The target is a glyoxalase/fosfomycin resistance/dioxygenase domain-containing protein from Candidatus Pelagibacterales.

Target sequence: MKGFVMIGTNDLESSAKFYDKLLDIIGLKAIYSDNKRIGYAHRDEDDVEFYVTKPANGDVATCGNGTQVSFSTDSREKVNNFHKVGMDIGGKNEGLPGIRPSGGDVYYAYVRDLDGNKICAYTNSEI

Starting minibinder: GVTEADVARAQLERRALLEAIRAIKEEAKKLSPEERRRILEVLDEARDAMNKRLGEVLRRYRSQ

Predicted complex (target, then binder):
Amino acid sequence: MKGFVMIGTNDLESSAKFYDKLLDIIGLKAIYSDNKRIGYAHRDEDDVEFYVTKPANGDVATCGNGTQVSFSTDSREKVNNFHKVGMDIGGKNEGLPGIRPSGGDVYYAYVRDLDGNKICAYTNSEI
Amino acid sequence: GVTEADVARAQLERRALLEAIRAIKEEAKKLSPEERRRILEVLDEARDAMNKRLGEVLRRYRSQ
């Protein structure tokens, strides 16, 4: 993505622990942090592509109905592990790893984070 | 504790390391496949160690 996505949290430290573990599965590392937000980039990339933040207006974070953040991966194994780790660390299932009828051969998994944000990992790879 | 300046320095060190790694990988194309593989493993380890170290710096800075 030529840019970044930002999602809200009501507990920055809990979200940091969650995303540090979850995004590691797909090669993203925390490379920015302050008392308000944490930014993640691919292990080989200089710039943040994904932030988790306390809302700027100070109000309760909400996840927006119809919103999803999707991360491309290079294998079905990483998609499976993304979902498994997501469940193990307190996320909620939103869609088991697999192919969807309308998605062709693309392989997806979906997790709700600790604030209810919908997070997807997917791959175009058959393996 | 970890200061804002400590975080900024660690971030700059990571950026510099990634730039150096990219340059070394380009030069490694001139080596035999076996030599290139060994160098790439060392570079991956260096990148991973730097990312881990930055992660630790960030966690300390974020914590009270």

Every structure and every verdict on binding here was computed, not measured.

The first mutant was R22L+N51K. Binder R22, in helix 1, had formed a salt bridge with target D46 and hydrogen-bonded to the backbone of target D44. Binder N51, in helix 2, had rested against target K29 and hydrogen-bonded to the backbone of target R43. With both replacements, the binder was predicted to grip far worse, and no reliable pose emerged. Leucine cannot make arginine's polar contacts, and lysine may have been repelled by K29 and R43. The starting design remained the running best.

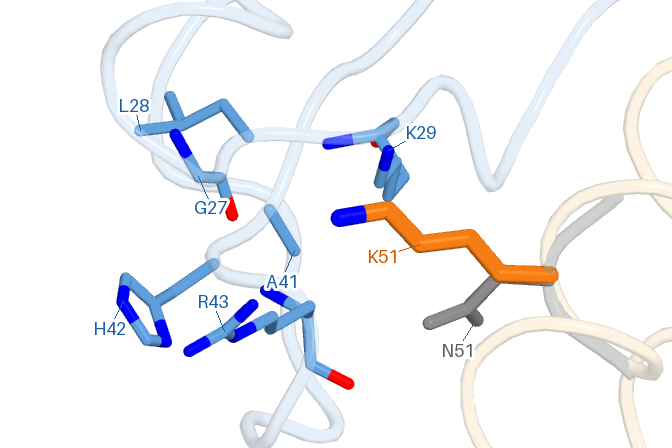
N51K laid onto the earlier pose near target K29 and R43, with the old side chain gray, the new one orange and target residues blue. Dashes in these pictures mark polar contacts in a single prediction; the description keeps to bonds found in a majority of the models.

R60E reversed the charge of a helix 2 residue with no lasting target contact. For predicted binding, it was beneficial. E60 made no steady contact either, but binder R62 gained a salt bridge with target D20 and lost a hydrogen bond to target S33, suggesting an indirect effect. This mutant became the running best.

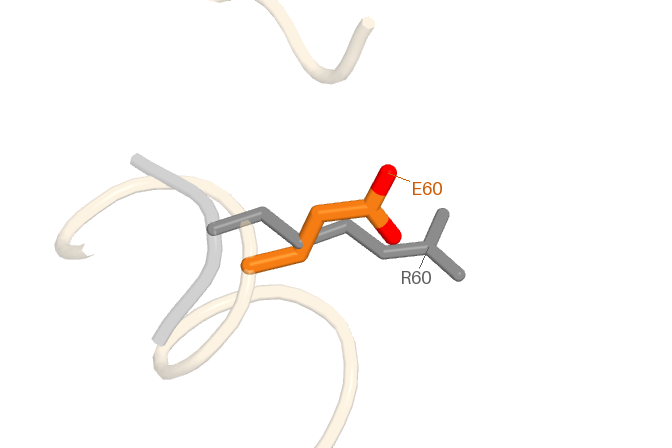
R60E, with no target residue close enough to be drawn.

D48Q altered a helix 2 aspartate that only grazed target R43. Introducing it sharply decreased predicted affinity and left no dependable pose, so it was dropped. So faint a contact hardly explains the loss, though the negative charge may have mattered beside the arginine.

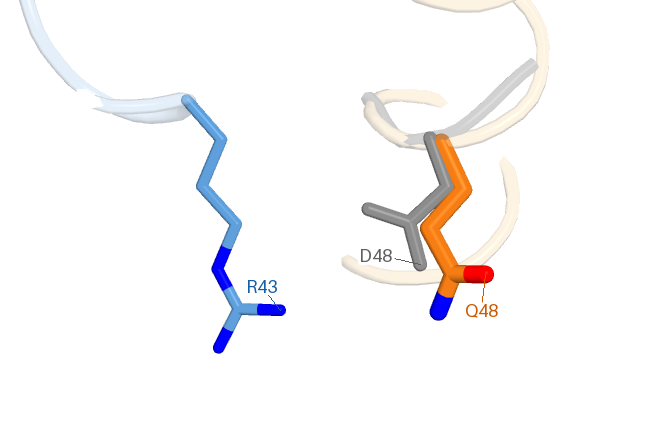
D48Q laid onto the earlier pose beside target R43.

R22K+K52D replaced the binder arginine paired with target D46 and a helix 2 lysine with no stable contact. The prediction: essentially no change in binding. K22 lost touch with the target, D52 brushed target K29, and binder R15 lost its salt bridge with target D47. Those two salt bridges therefore seemed dispensable. The running best stayed as it was.

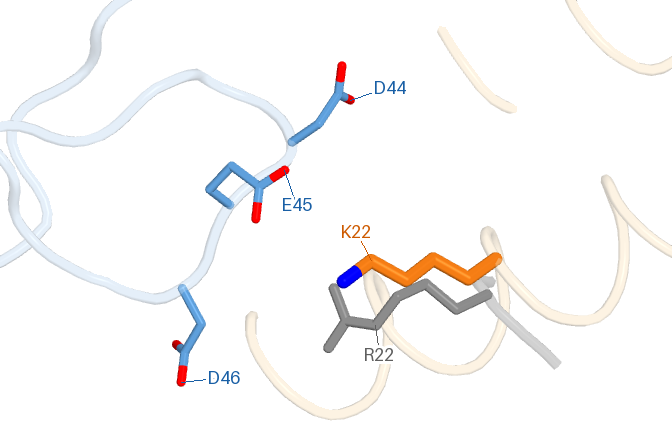
R22K near target D44, E45 and D46.

L18M+L58R changed a leucine in each helix. Binder L18 had lain against target D44, and binder L58 along the target strand from A30 to S33. The predicted verdict was a severely impaired binder, with no trustworthy pose, and it was discarded. Putting a charge against nonpolar A30 and I31 was plausibly costly, although methionine may have contributed.

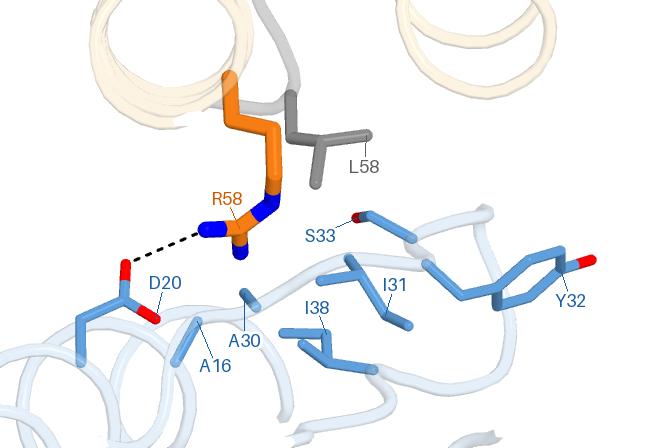
L58R beside target A30, I31, Y32 and S33.

D48L+R62L removed two charges from helix 2. D48 had skimmed target R43, while R62 had formed salt bridges with target E13 and D20 and leaned on target S33 and I38. This mutant was expected to grip far worse. It could not be placed with confidence and was not kept. Leucine can pair with neither acid, which probably hurt, but losing D48 alone had already been very damaging.

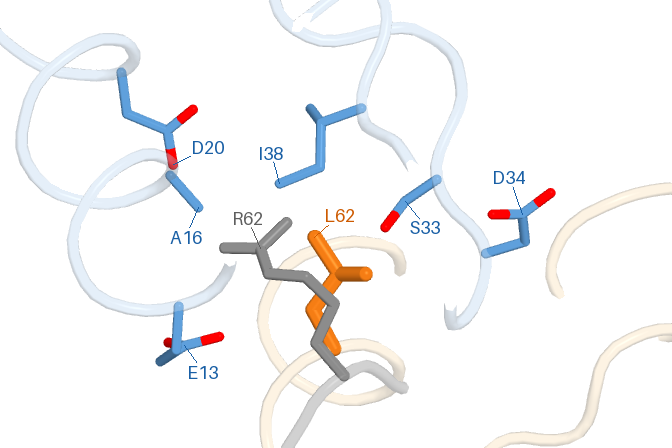
R62L laid onto the earlier pose near target E13, D20, S33 and I38.

Q11T+L58M involved binder Q11, in helix 1, which had hydrogen-bonded to the backbone of target I31, and again the strand-covering L58. In the model, the pair was detrimental to binding. Both new residues kept the old contacts, but binder R62 lost its salt bridge with target E13, and binder E4 and E19 came close to target D34 and D46, respectively. Repulsion between these acids may have added to the loss. Neither replacement was retained.

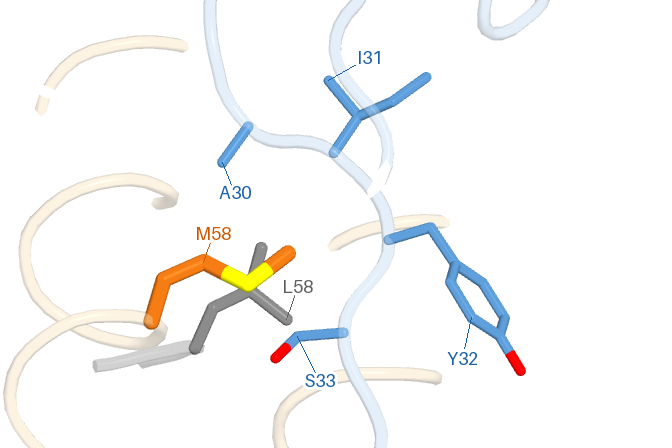
L58M against target A30, I31, Y32 and S33.

V7I+Q11R changed two helix 1 residues: V7, which had no persistent contact, and Q11, with its bond to the backbone of target I31. Introducing them increased predicted affinity. I7 reached target S33, while R11 lay against target I31 and held target D46 through a salt bridge and a backbone hydrogen bond. Binder Y61 settled against target S33 and D34, and binder L18 against target E45. These gains apparently outweighed the lost salt bridges of binder R15 and R22 and the contact between binder L58 and target S33. Longer side chains seemed to suit this spot, though neither could be credited alone. The pair joined R60E in the running best.

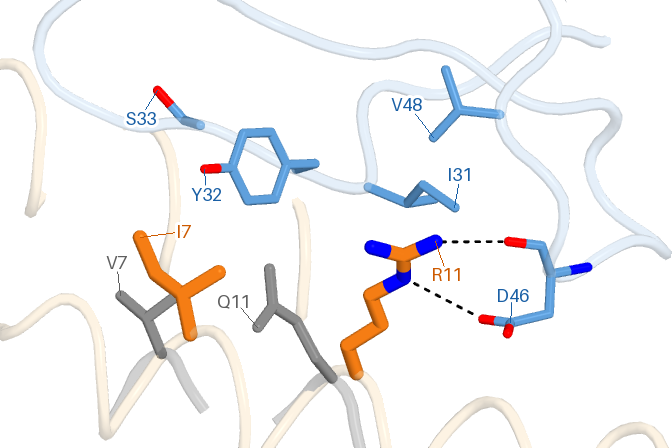
V7I and Q11R beside target I31, Y32, S33 and D46.

L17A+V42A trimmed one residue in each binder helix, neither in regular contact with the target. The computed result: about the same binding. The alanines also stayed clear of the target, so the original bulk seemed to add little to the interface. The running best was unchanged.

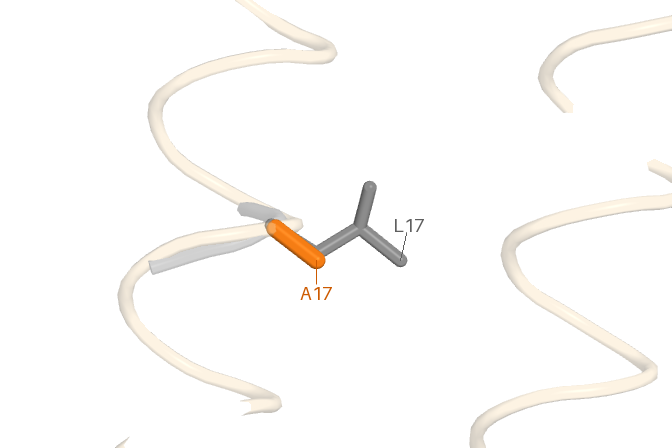
L17A, with no target residue near enough to appear.

N51T+R62G altered two contacts on helix 2. N51 had touched target K29 and bonded to the backbone of target R43, while R62 had bridged target E13 and D20 and rested on target A16 and I38. The modelled verdict was a badly impaired binder without a credible pose, and it was set aside. Glycine offers no side chain to the acids and tends to weaken helices, and threonine may have been too short to reach the backbone.

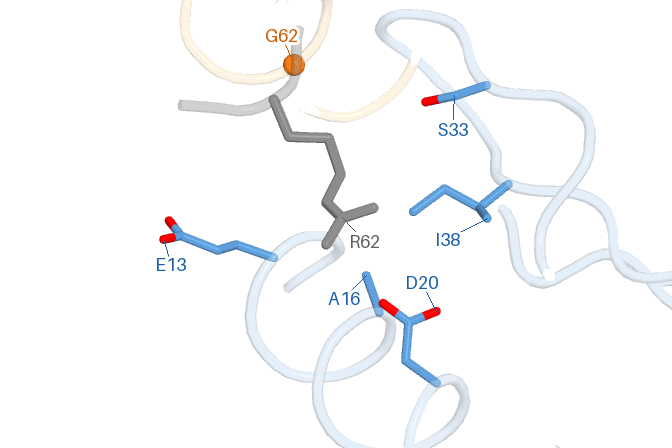
R62G near target E13, A16, D20 and I38.

L18K replaced the binder leucine lying against target D44 and E45. With it, the binder was predicted to grip far worse, and no convincing pose was found, so L18 stayed. Lysine might seem a natural partner for two acids, but the result suggested that this position needed leucine's compact, nonpolar shape against the loop.

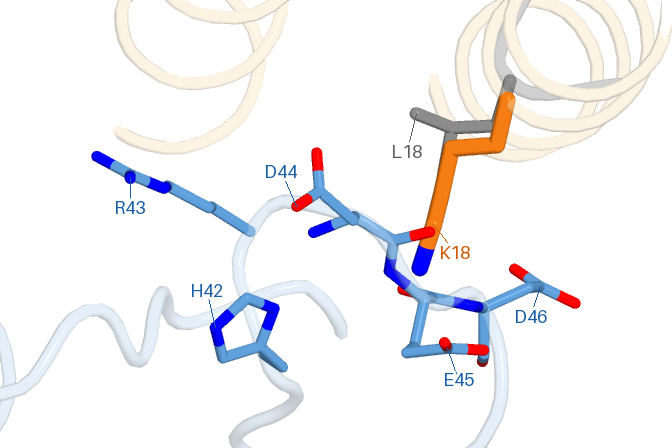
L18K laid onto the earlier pose beside target D44, E45 and D46.

R22K+R47I exchanged two binder arginines. R22 by now only brushed target D44. R47, in helix 2, had formed a salt bridge with that aspartate but also pressed against the like-charged target R43. As far as predicted binding went, the pair was beneficial. K22 made no steady contact, and I47 lay against target R43, which gained salt bridges with the binder's own D44 and D48, plus a backbone hydrogen bond involving binder D44. Removing the neighboring positive charge probably let R43 engage these acids. R22K had appeared in a neutral pair earlier, which pointed toward R47I without isolating it. Both were carried into the running best.

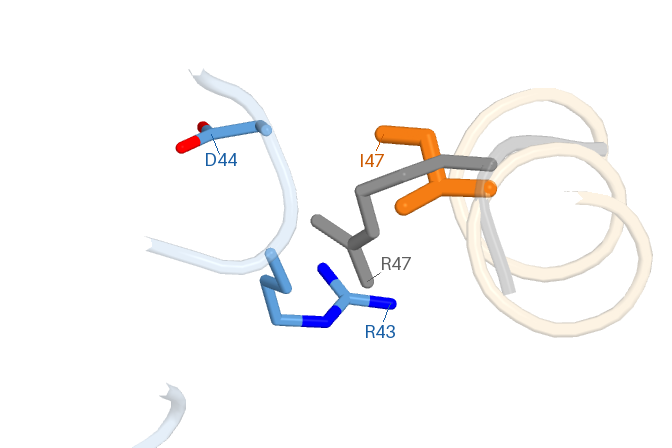
R47I beside target R43 and D44.

R11I+L58D replaced the binder arginine holding target D46 and the leucine covering target A30 and I31. Introducing them greatly decreased predicted affinity. I11 touched target Y32 and D58 hydrogen-bonded to target S33, but the original contacts were gone. Binder R14 also lost its bond to the backbone of target H42, and binder E19 approached the like-charged target D46. The new contacts seemed poor substitutes for a salt bridge and nonpolar packing, and the mutant was dropped.

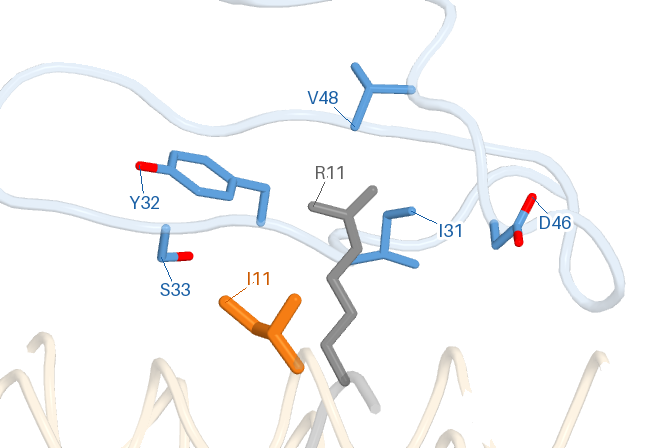
R11I near target I31, Y32 and D46.

I7T+D48F changed binder I7, which had rested on target S33, and binder D48, now paired with target R43. The prediction: a much worse binder, with no reliable pose. Phenylalanine could not sustain the salt bridge, and threonine offered less packing surface, so either may have contributed. Neither was kept.

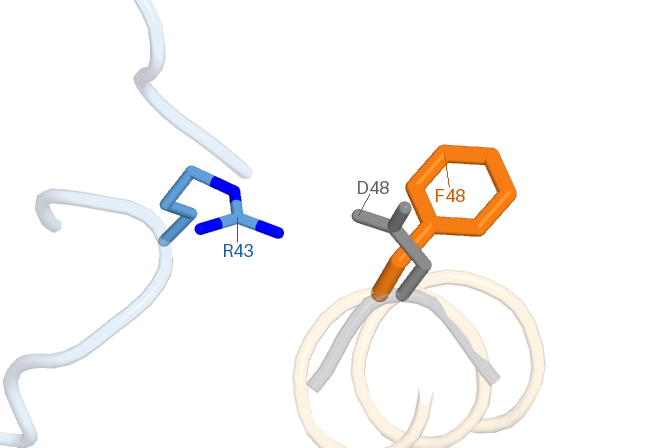
D48F laid onto the earlier pose next to target R43.

L18Y+N51D returned to binder L18, against target D44 and E45, and binder N51, beside target K29 and the backbone of R43. The computed verdict was a heavily impaired binder whose placement was uncertain, and it was discarded. Tyrosine may have crowded the loop. Aspartate, though seemingly suited to the nearby positive charges, lacks the amide that asparagine can use to donate a hydrogen bond.

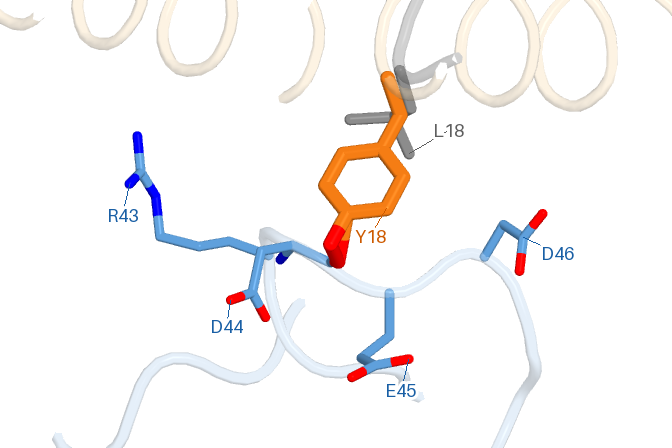
L18Y beside target R43, D44, E45 and D46.

R11E+L58F again altered the binder's link to target D46 and its cover over target A30 and I31. With these replacements, it was expected to grip far worse. No dependable pose emerged, and the running best stood. Glutamate would likely repel D46, and phenylalanine may have fitted the strand less well than leucine.

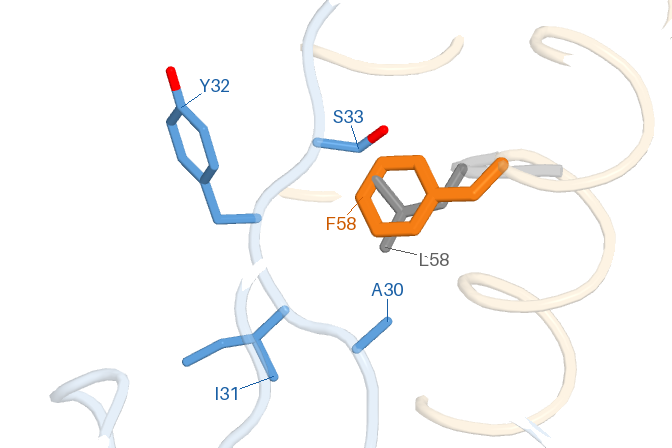
L58F near target A30, I31, Y32 and S33.

I47R+K52P changed binder I47, which had lain against target R43, and binder K52, which had no lasting contact. For predicted binding, the pair was highly detrimental, gave no clear pose and was not adopted. Arginine presumably restored the repulsion with R43, but earlier designs had tolerated it, so disruption of helix 2 by proline was a strong suspect.

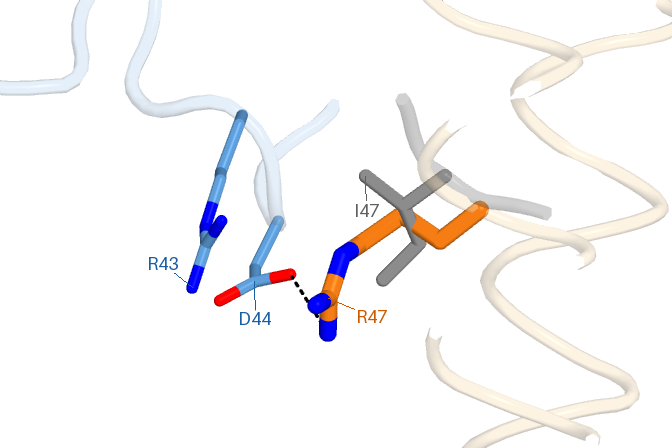
I47R beside target R43 and D44.

E4R+D48N replaced binder E4, which had touched target D34 from the start of helix 1, and binder D48, the partner of target R43. Introducing them decreased predicted affinity. R4 still touched D34 but formed no salt bridge, and N48 held R43 by only a hydrogen bond. Binder D44 lost its backbone bond with R43, and binder Y61 its bond to the backbone of target N35. Asparagine appeared to preserve only part of aspartate's role, although E4R may have shared the cost. The running best was retained.

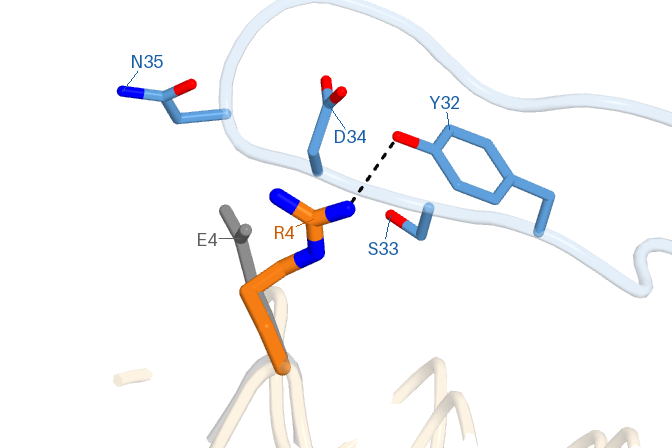
E4R near target S33, D34 and N35.

The best design overall carried V7I, Q11R, R22K, R47I and R60E. It was predicted to bind far better than the starting design, with a confidently modelled interface.

Final sequence: GVTEADIARARLERRALLEAIKAIKEEAKKLSPEERRRILEVLDEAIDAMNKRLGEVLREYRSQ

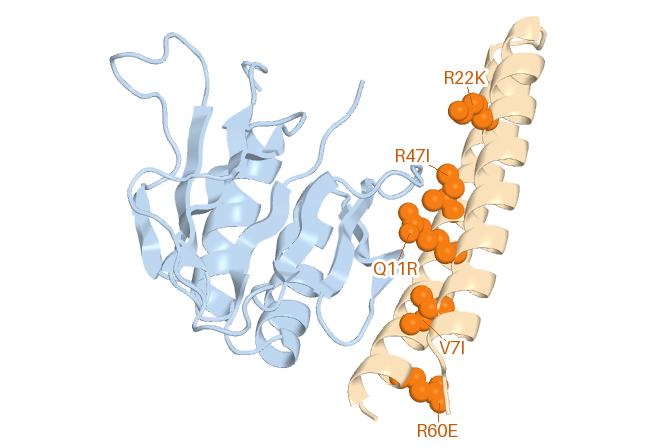
The final complex, with the target pale blue, the binder pale orange and side chains that differ from the start as orange spheres.

Against this target, the predictions favored matching charge residue by residue. On helix 1, binder R11 and R15 paired with target D46, while the untested R14 bonded to the backbone of the same loop. On helix 2, binder D44 and D48 held target R43 with nonpolar I47 alongside, N51 bonded to its backbone, and R62 spanned target E13 and D20. Packing came from binder L54 and L58 over target I31, L18 against target D44 and E45, and I7 and Y61 around target S33.

The predictions argued most directly against lysine at binder position 18 and glutamine at 48. Paired replacements also cautioned against removing the charge at 11, 48 or 62, replacing N51 or L58, placing a positive charge at 47, and putting proline inside a helix. Binder positions 17, 22 and 42 appeared more tolerant, while the gain from E60 suggested that residues away from the interface are also worth varying.